# Nanobody design against a Paenibacillus STAS/SEC14 domain-containing protein

The target is a STAS/SEC14 domain-containing protein from Paenibacillus.

Target sequence: MSTANVLDKQKRIIEIKWIGLPKPEEVDRLTERVLLLRSEFSSPTFKVLVDMRESLVFSKESQARLVEHQRQLRDSGMSHAAIITQKALTTMQLKRSAREAGNDTESHFENADEALGFLQSQA

Starting nanobody, numbered sequentially along the chain: QVQLQESGGGLVQPGGSLRLSCAASGDVSSVINMGWYRQSPGKQRELVATITSRGHILHVYSVKGRFTISRENAKNAWYLQMNSLKPEDTGVYYCHAVSRSSPQSWGQGTQVTVSS

The predicted pose of the binder on its target:
């Protein structure tokens, strides 16, 4: 149910939509999917739009896999991540996972157009 | 630019082992992520394993416990040790590198065939 797709090839933006309560193996499959999509960009960097609006709070097990997800994306050239969430608990969970992963690329937004505009303004 | 050359492919029986090598040249110090991908007949290319310059390793579920990615810095080389090979592992294996400052690179591929 959760998805990852190229949103903007020219600006190298991959959209990740987390939907429902992703299981640990679904988190890992999204990591694999993002790495595959990223492998189609020749540029050293890419950007990610992360839509959390239809996601529930990640379980403890899934959050552990989310930390590894963030490490893999960071180390594959992710320069900016724009997170769309309107829920305090989901925002806190993502910030905790980013801190644990050593990922300092995230900016958080409630509005999808602002999140996308932010990414489009980056190099 | 980084140039990549795979070797070590071949024909092997089910249950056998192969070791793939990827030799890198050019701006090797800029490589931040190295991966192995494979493409089976009639299928899309898929990730097999990655290793980052910081040492984070990912193996996809279907190969976990059977394949091991590794790095030999002195030779600018990466390896994929493939044990307990199955017919579904058959395909062309590609070495892939993400660089900090230059475009990513792909090798030309090496054929792995697992058949009795």
């Amino acid at each position: 149910m959760s998805t990852a797709n190229v949103l903007d090839k020219q600006k190298r933006i991959i959209e990740i939509k987390w939907i429902g309560l992703p299981k640990p193996e679904e988190v890992d499959r999204l990591t694999e999917r993002v790495l595959l999509l990223r492998s189609e960009f020749s540029s050293p960097t890419f950007k990610v739009l992360v839509d959390m609006r239809e996601s529930l709070v990640f379980s403890k097990e899934s959050q552990a896999r989310l930390v590894e997800h963030q490490r893999q994306l960071r180390d594959s050239g992710m320069s900016h991540a724009a997170i769309i969430t309107q829920k305090a608990l989901t925002t806190m969970q993502l910030k905790r996972s980013a801190r644990e992963a050593g990922n300092d690329t995230e900016s958080h937004f409630e509005n999808a157009d602002e999140a996308l505009g932010f990414l489009q303004s980056q190099a | 630019q980084v140039q990549l050359q795979e070797s070590g492919g071949g024909l092997v029986q089910p249950g056998g082992s192969l070791r793939l090598s990827c030799a890198a040249s050019g701006d090797v110090s800029s490589v931040i992520n190295m991966g192995w991908y494979r493409q089976s007949p009639g299928k899309q290319r898929e990730l097999v394993a990655t290793i980052t310059s910081r040492g984070h390793i990912l193996h996809v579920y279907s190969v976990k416990g059977r394949f091991t990615i590794s790095r030999e810095n002195a030779k600018n080389a990466w390896y994929l040790q493939m044990n307990s090979l199955k017919p579904e592992d058959t395909g062309v294996y590609y070495c892939h590198a993400v660089s900090r400052s230059s475009p990513q690179s792909w090798g030309q591929g090496t054929q792995v065939t697992v058949s009795s």

All structures and binding changes here are computed predictions, not laboratory measurements.

## 1. H56→V

The H56→V mutant shows far poorer predicted binding than the starting design. Histidine, in CDR2, packs against target R71. With the short, nonpolar valine, the model cannot place the binder reliably, so there are no new contacts to interpret. The starting design remains the incumbent.

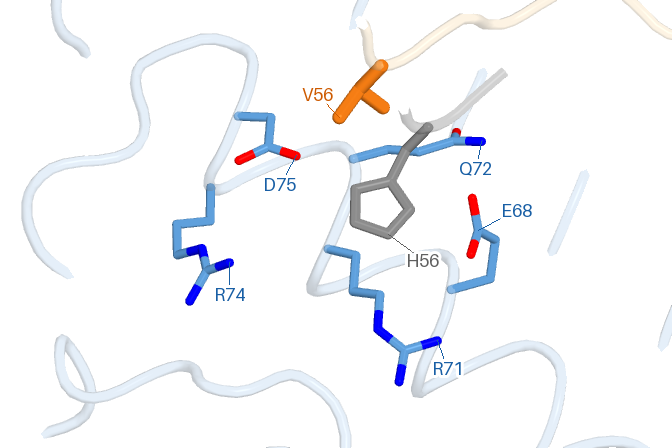
H56→V beside target E68, R71, Q72, R74 and D75, with the old side chain gray, the new one orange and target residues blue. The close-ups each come from a single predicted structure, whose polar contacts are dashed; the text goes by what most predictions agree on, which may be fewer bonds.

## 2. P103→G

With P103→G, the modelled interaction is undermined. This CDR3 proline grazes target S42, and glycine lies just as loosely along S42, S43 and P44. The contacts do not explain the loss, though freeing a backbone that proline restrains may carry a cost. The mutation is set aside.

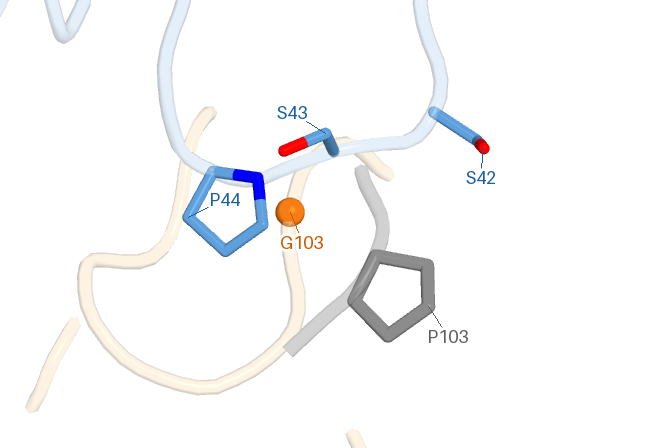
P103→G near target S42, S43 and P44.

## 3. S102→I

S102→I is predicted to make the binder superior to the incumbent, and it is adopted. Both serine and isoleucine at this CDR3 position only brush target P44. A nonpolar side chain may suit the neighborhood of a proline ring, but no new contact accounts for the gain.

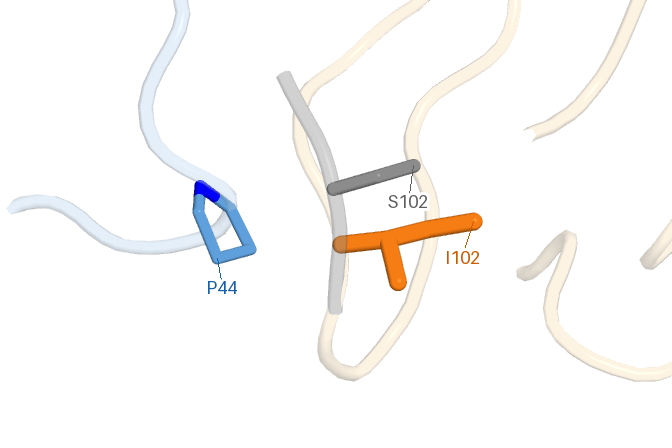
S102→I near target P44.

## 4. H56→R, P103→G and Q104→A

Together, H56→R, P103→G and Q104→A boost predicted binding, and all three pass into the new incumbent. Histidine 56 packs on target R71 and hydrogen-bonds to Q72 through its backbone. Arginine packs on both and forms salt bridges with target E68 and D75, which plausibly outweigh the nearby positive charge of R71.

In CDR3, position 103 stays in light contact. Alanine 104 gives up glutamine's hydrogen bonds to target R38, S39 and F41, but keeps the backbone-to-backbone bond with S42. Elsewhere, binder I57 and Y61 gain backbone hydrogen bonds to target Q72 and E32, while binder Y37 and T50 lose bonds to target L35 and Q72. This mutant alone cannot apportion the credit.

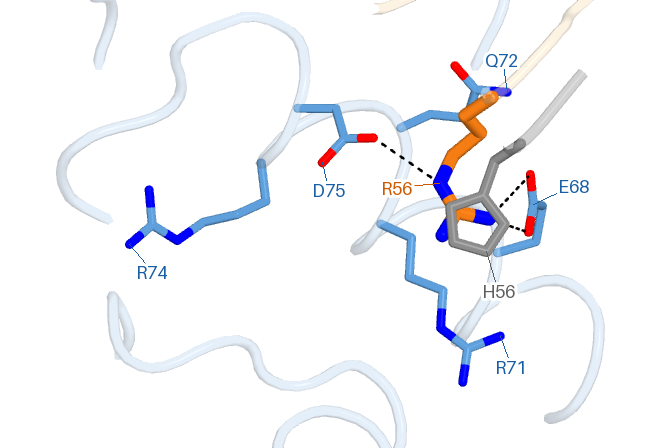
H56→R among target E68, R71, Q72, R74 and D75.

## 5. I32→Y

Next comes I32→Y, and binding rises, according to the model. Isoleucine, in CDR1, makes only glancing contacts. Tyrosine hydrogen-bonds to target R38 and the backbone of P44, and packs on S76 and G77. A long aromatic side chain with a polar tip seems able to span this gap. Although binder T52 loses its hydrogen bond to target D75, the mutant becomes the incumbent.

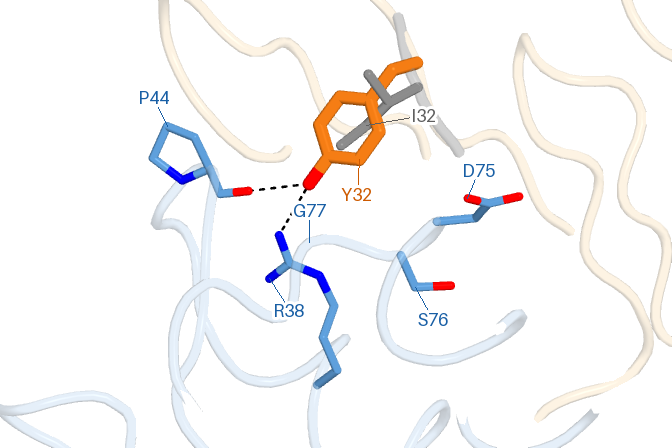
I32→Y with target R38, P44, D75, S76 and G77.

## 6. N33→A, R54→Y and R100→Q

The mutant combining N33→A, R54→Y and R100→Q shows poorer predicted binding and is dropped. In CDR1, alanine cannot make asparagine's hydrogen bond to target S76. In CDR2, tyrosine replaces a salt bridge to target D75 with simple packing. Position 100, in CDR3, skims target P44 either way. The lost polar contacts may matter, but no single mutation can be blamed.

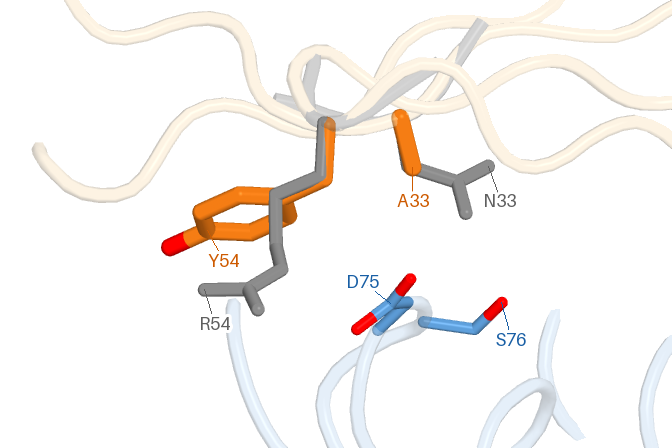
R54→Y and N33→A beside target D75 and S76.

## 7. R56→H

On reverting R56→H, the computed interaction is severely undermined, so arginine stays. Histidine still packs on target R71, but the salt bridges to E68 and D75 disappear, as do the backbone hydrogen bonds of binder I57 and Y61. Shorter and mostly uncharged, histidine presumably cannot link the two acids. This mutant isolates arginine's value to the incumbent.

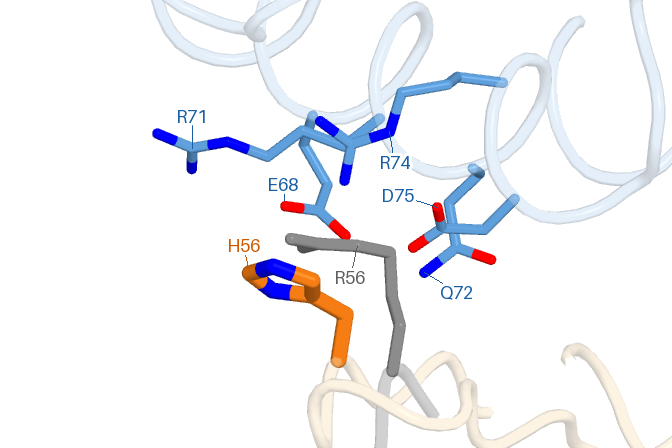
R56→H among target E68, R71, Q72, R74 and D75.

## 8. A104→N

A104→N is expected to make the binder far inferior to the incumbent, which keeps alanine. Asparagine hydrogen-bonds to target R38 and the backbone of F41 and packs on S39, but the backbone pairing with S42 is gone. Glutamine made similar bonds while preserving that pairing, which suggests that the pairing matters more than the added side-chain contacts.

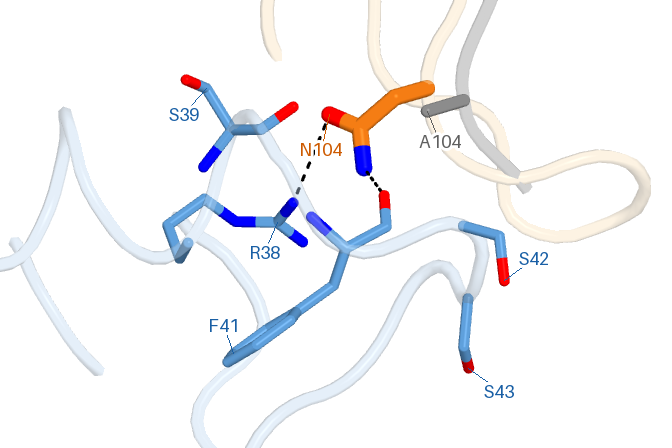
A104→N with target R38, S39, F41, S42 and S43.

## 9. G103→S

In this binder, G103→S sharply reduces predicted binding and is rejected. Serine packs on target S42, where glycine only skirts the loop, and binder Y32 shifts its packing from target S76 to P44. Closer contact need not help: even a small side chain may disturb how CDR3 lies against this loop.

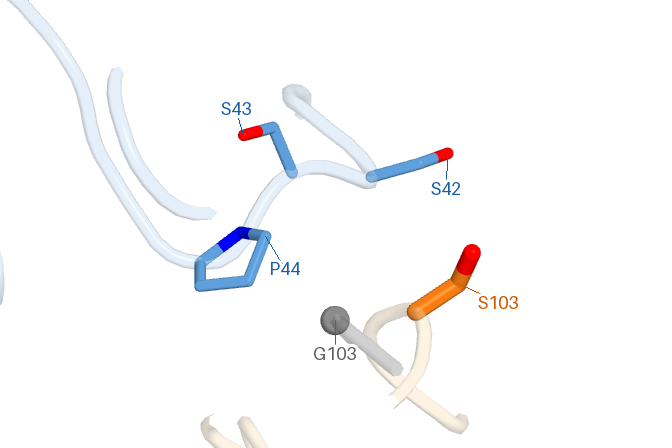
G103→S near target S42, S43 and P44.

## 10. Y32→V

With Y32→V, modelled binding drops, and tyrosine is retained. Valine just reaches target D75, losing the hydrogen bonds to R38 and P44 and the packing on S76 and G77. Like isoleucine, it appears to lack both the reach and the hydroxyl this site rewards.

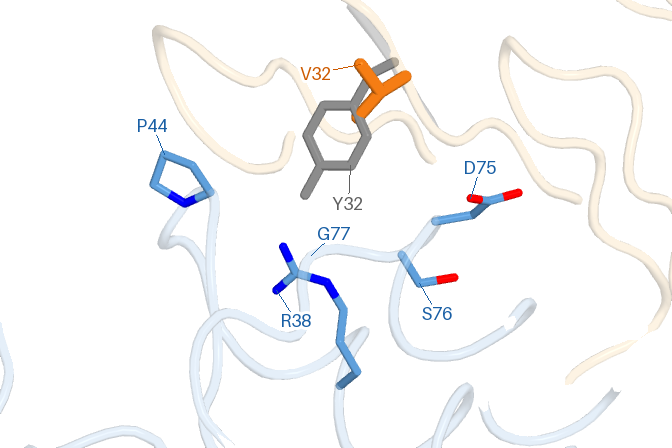
Y32→V with target R38, P44, D75, S76 and G77.

## 11. I102→V

The I102→V mutant shows essentially unchanged predicted binding, so the incumbent stands. Isoleucine grazes target S42 and P44, and valine only S42. Both are branched and nonpolar, and the extra carbon seems dispensable at the edge of the interface.

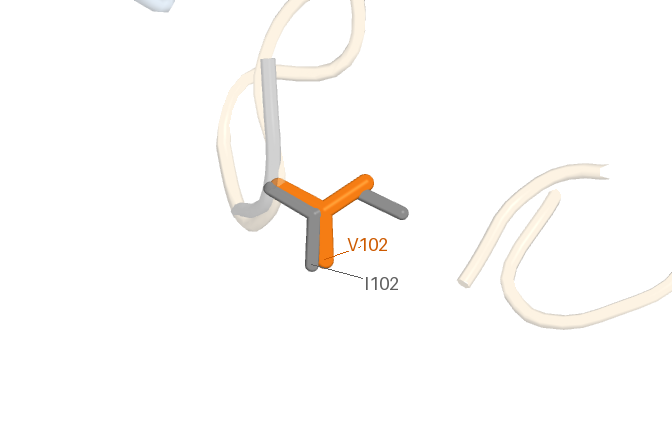
I102→V, with no target residue close enough to be drawn.

## 12. T50→K, H59→G and I102→V

Under T50→K, H59→G and I102→V together, the predicted interaction is greatly weakened, and none is kept. In CDR2, threonine lightly touches target L35 and Q72, whereas lysine packs on L35, placing a charged residue against a hydrophobic one. Glycine 59 loses histidine's faint contact with target E32, while position 102 remains peripheral. Since I102→V is neutral alone, suspicion falls on the CDR2 pair, whose effects cannot be separated.

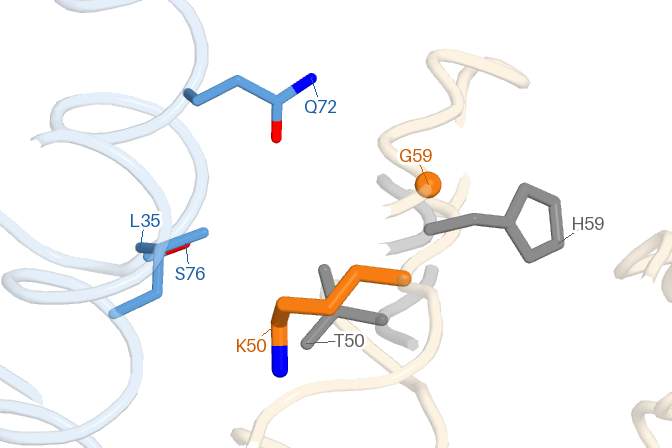
T50→K and H59→G with target L35, Q72 and S76.

## 13. G103→P

G103→P leaves the binder inferior to the incumbent in the prediction, so glycine stays. Proline merely brushes target S42, and the contacts explain little. The opposite mutation also loses in the starting design. The preference at 103 therefore seems to depend on other residues, perhaps the changed neighbors at 102 and 104.

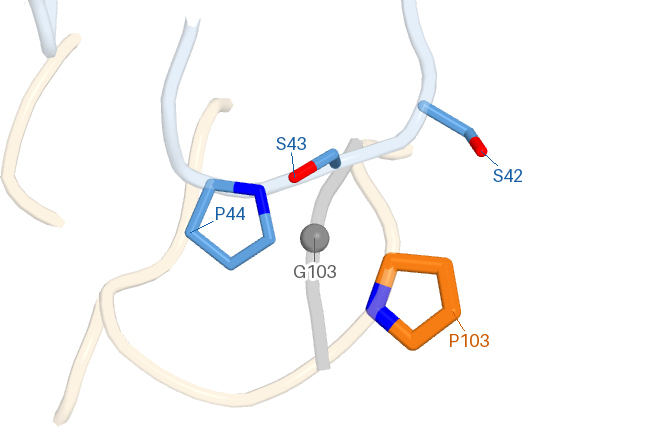
G103→P near target S42, S43 and P44.

## 14. A104→Y

A104→Y greatly reduces computed binding and is discarded. Tyrosine packs on target E40, F41 and S42 but, like asparagine, forfeits the backbone hydrogen bond with S42. Two quite different side chains thus share the same loss, strengthening the inference that this bond anchors CDR3.

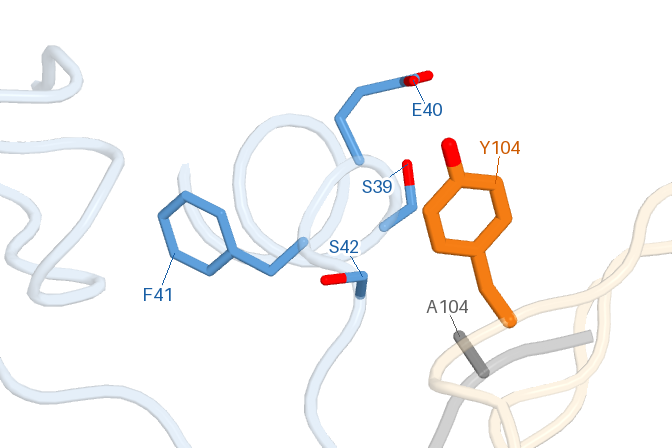
A104→Y with target S39, E40, F41 and S42.

## 15. T52→A

With T52→A, modelled binding holds steady, and the incumbent keeps threonine. Either residue at this CDR2 position packs on target D75, so the hydroxyl appears unnecessary. Binder N33 trades its hydrogen bond to target S76 for one to the D75 backbone, and binder R54 loses its salt bridge, with no evident net cost.

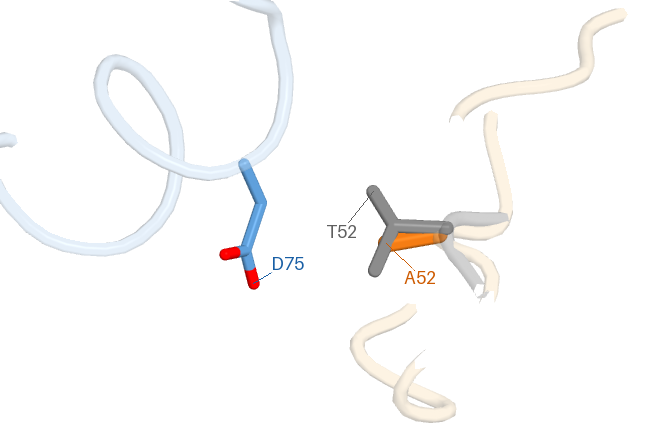
T52→A beside target D75.

## 16. R54→G

The R54→G mutant shows about the same predicted binding and is not adopted. Glycine loses the salt bridge to target D75 and makes no lasting contact, while binder N33 gains a hydrogen bond to the D75 backbone. A second arginine may add little when binder R56 already pairs with that acid. Losing this bridge is therefore unlikely to explain mutant 6 by itself.

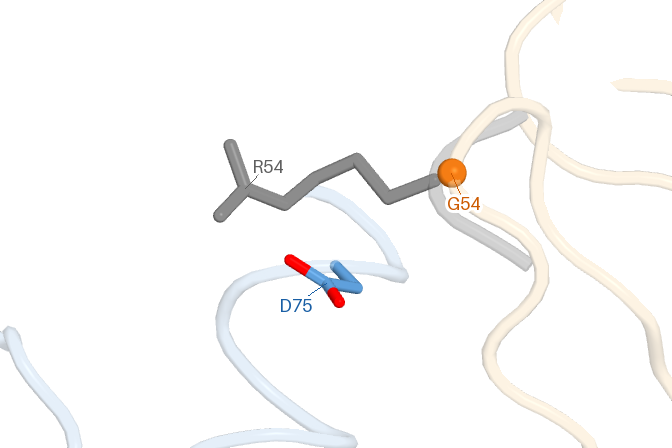
R54→G beside target D75.

## The final design

The best design is mutant 5, carrying I32→Y, H56→R, S102→I, P103→G and Q104→A. It is predicted to bind far better than the starting nanobody, with a confidently modelled interface.

Final sequence: QVQLQESGGGLVQPGGSLRLSCAASGDVSSVYNMGWYRQSPGKQRELVATITSRGRILHVYSVKGRFTISRENAKNAWYLQMNSLKPEDTGVYYCHAVSRSIGASWGQGTQVTVSS

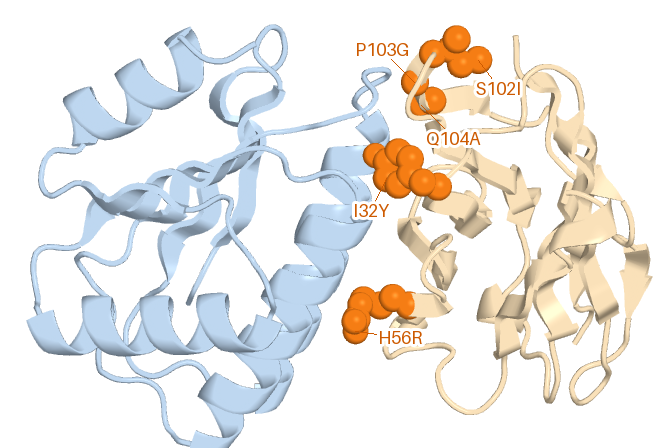
The final complex, with the target pale blue, the binder pale orange and side chains that differ from the start as orange spheres.

## What this target wants

The predictions favor arginine at binder position 56, long and positive enough to bridge target E68 and D75, and tyrosine at 32, reaching target R38 and P44 while packing on S76 and G77. In CDR3, they favor a branched nonpolar residue at 102, glycine at 103 in this setting, and a residue at 104, such as alanine, that preserves the backbone bond to target S42.

Binder framework residues Y37, L47 and W106 pack along the target helix from E32 to S39, though their importance is untested. Binder positions 52 and 54 each tolerate a smaller residue.

The predictions disfavor histidine or valine at 56, aliphatic residues at 32, serine or proline at 103 in the final loop, and asparagine or tyrosine at 104. Above all, they warn against gaining side-chain contacts at the expense of the backbone pairing with target S42.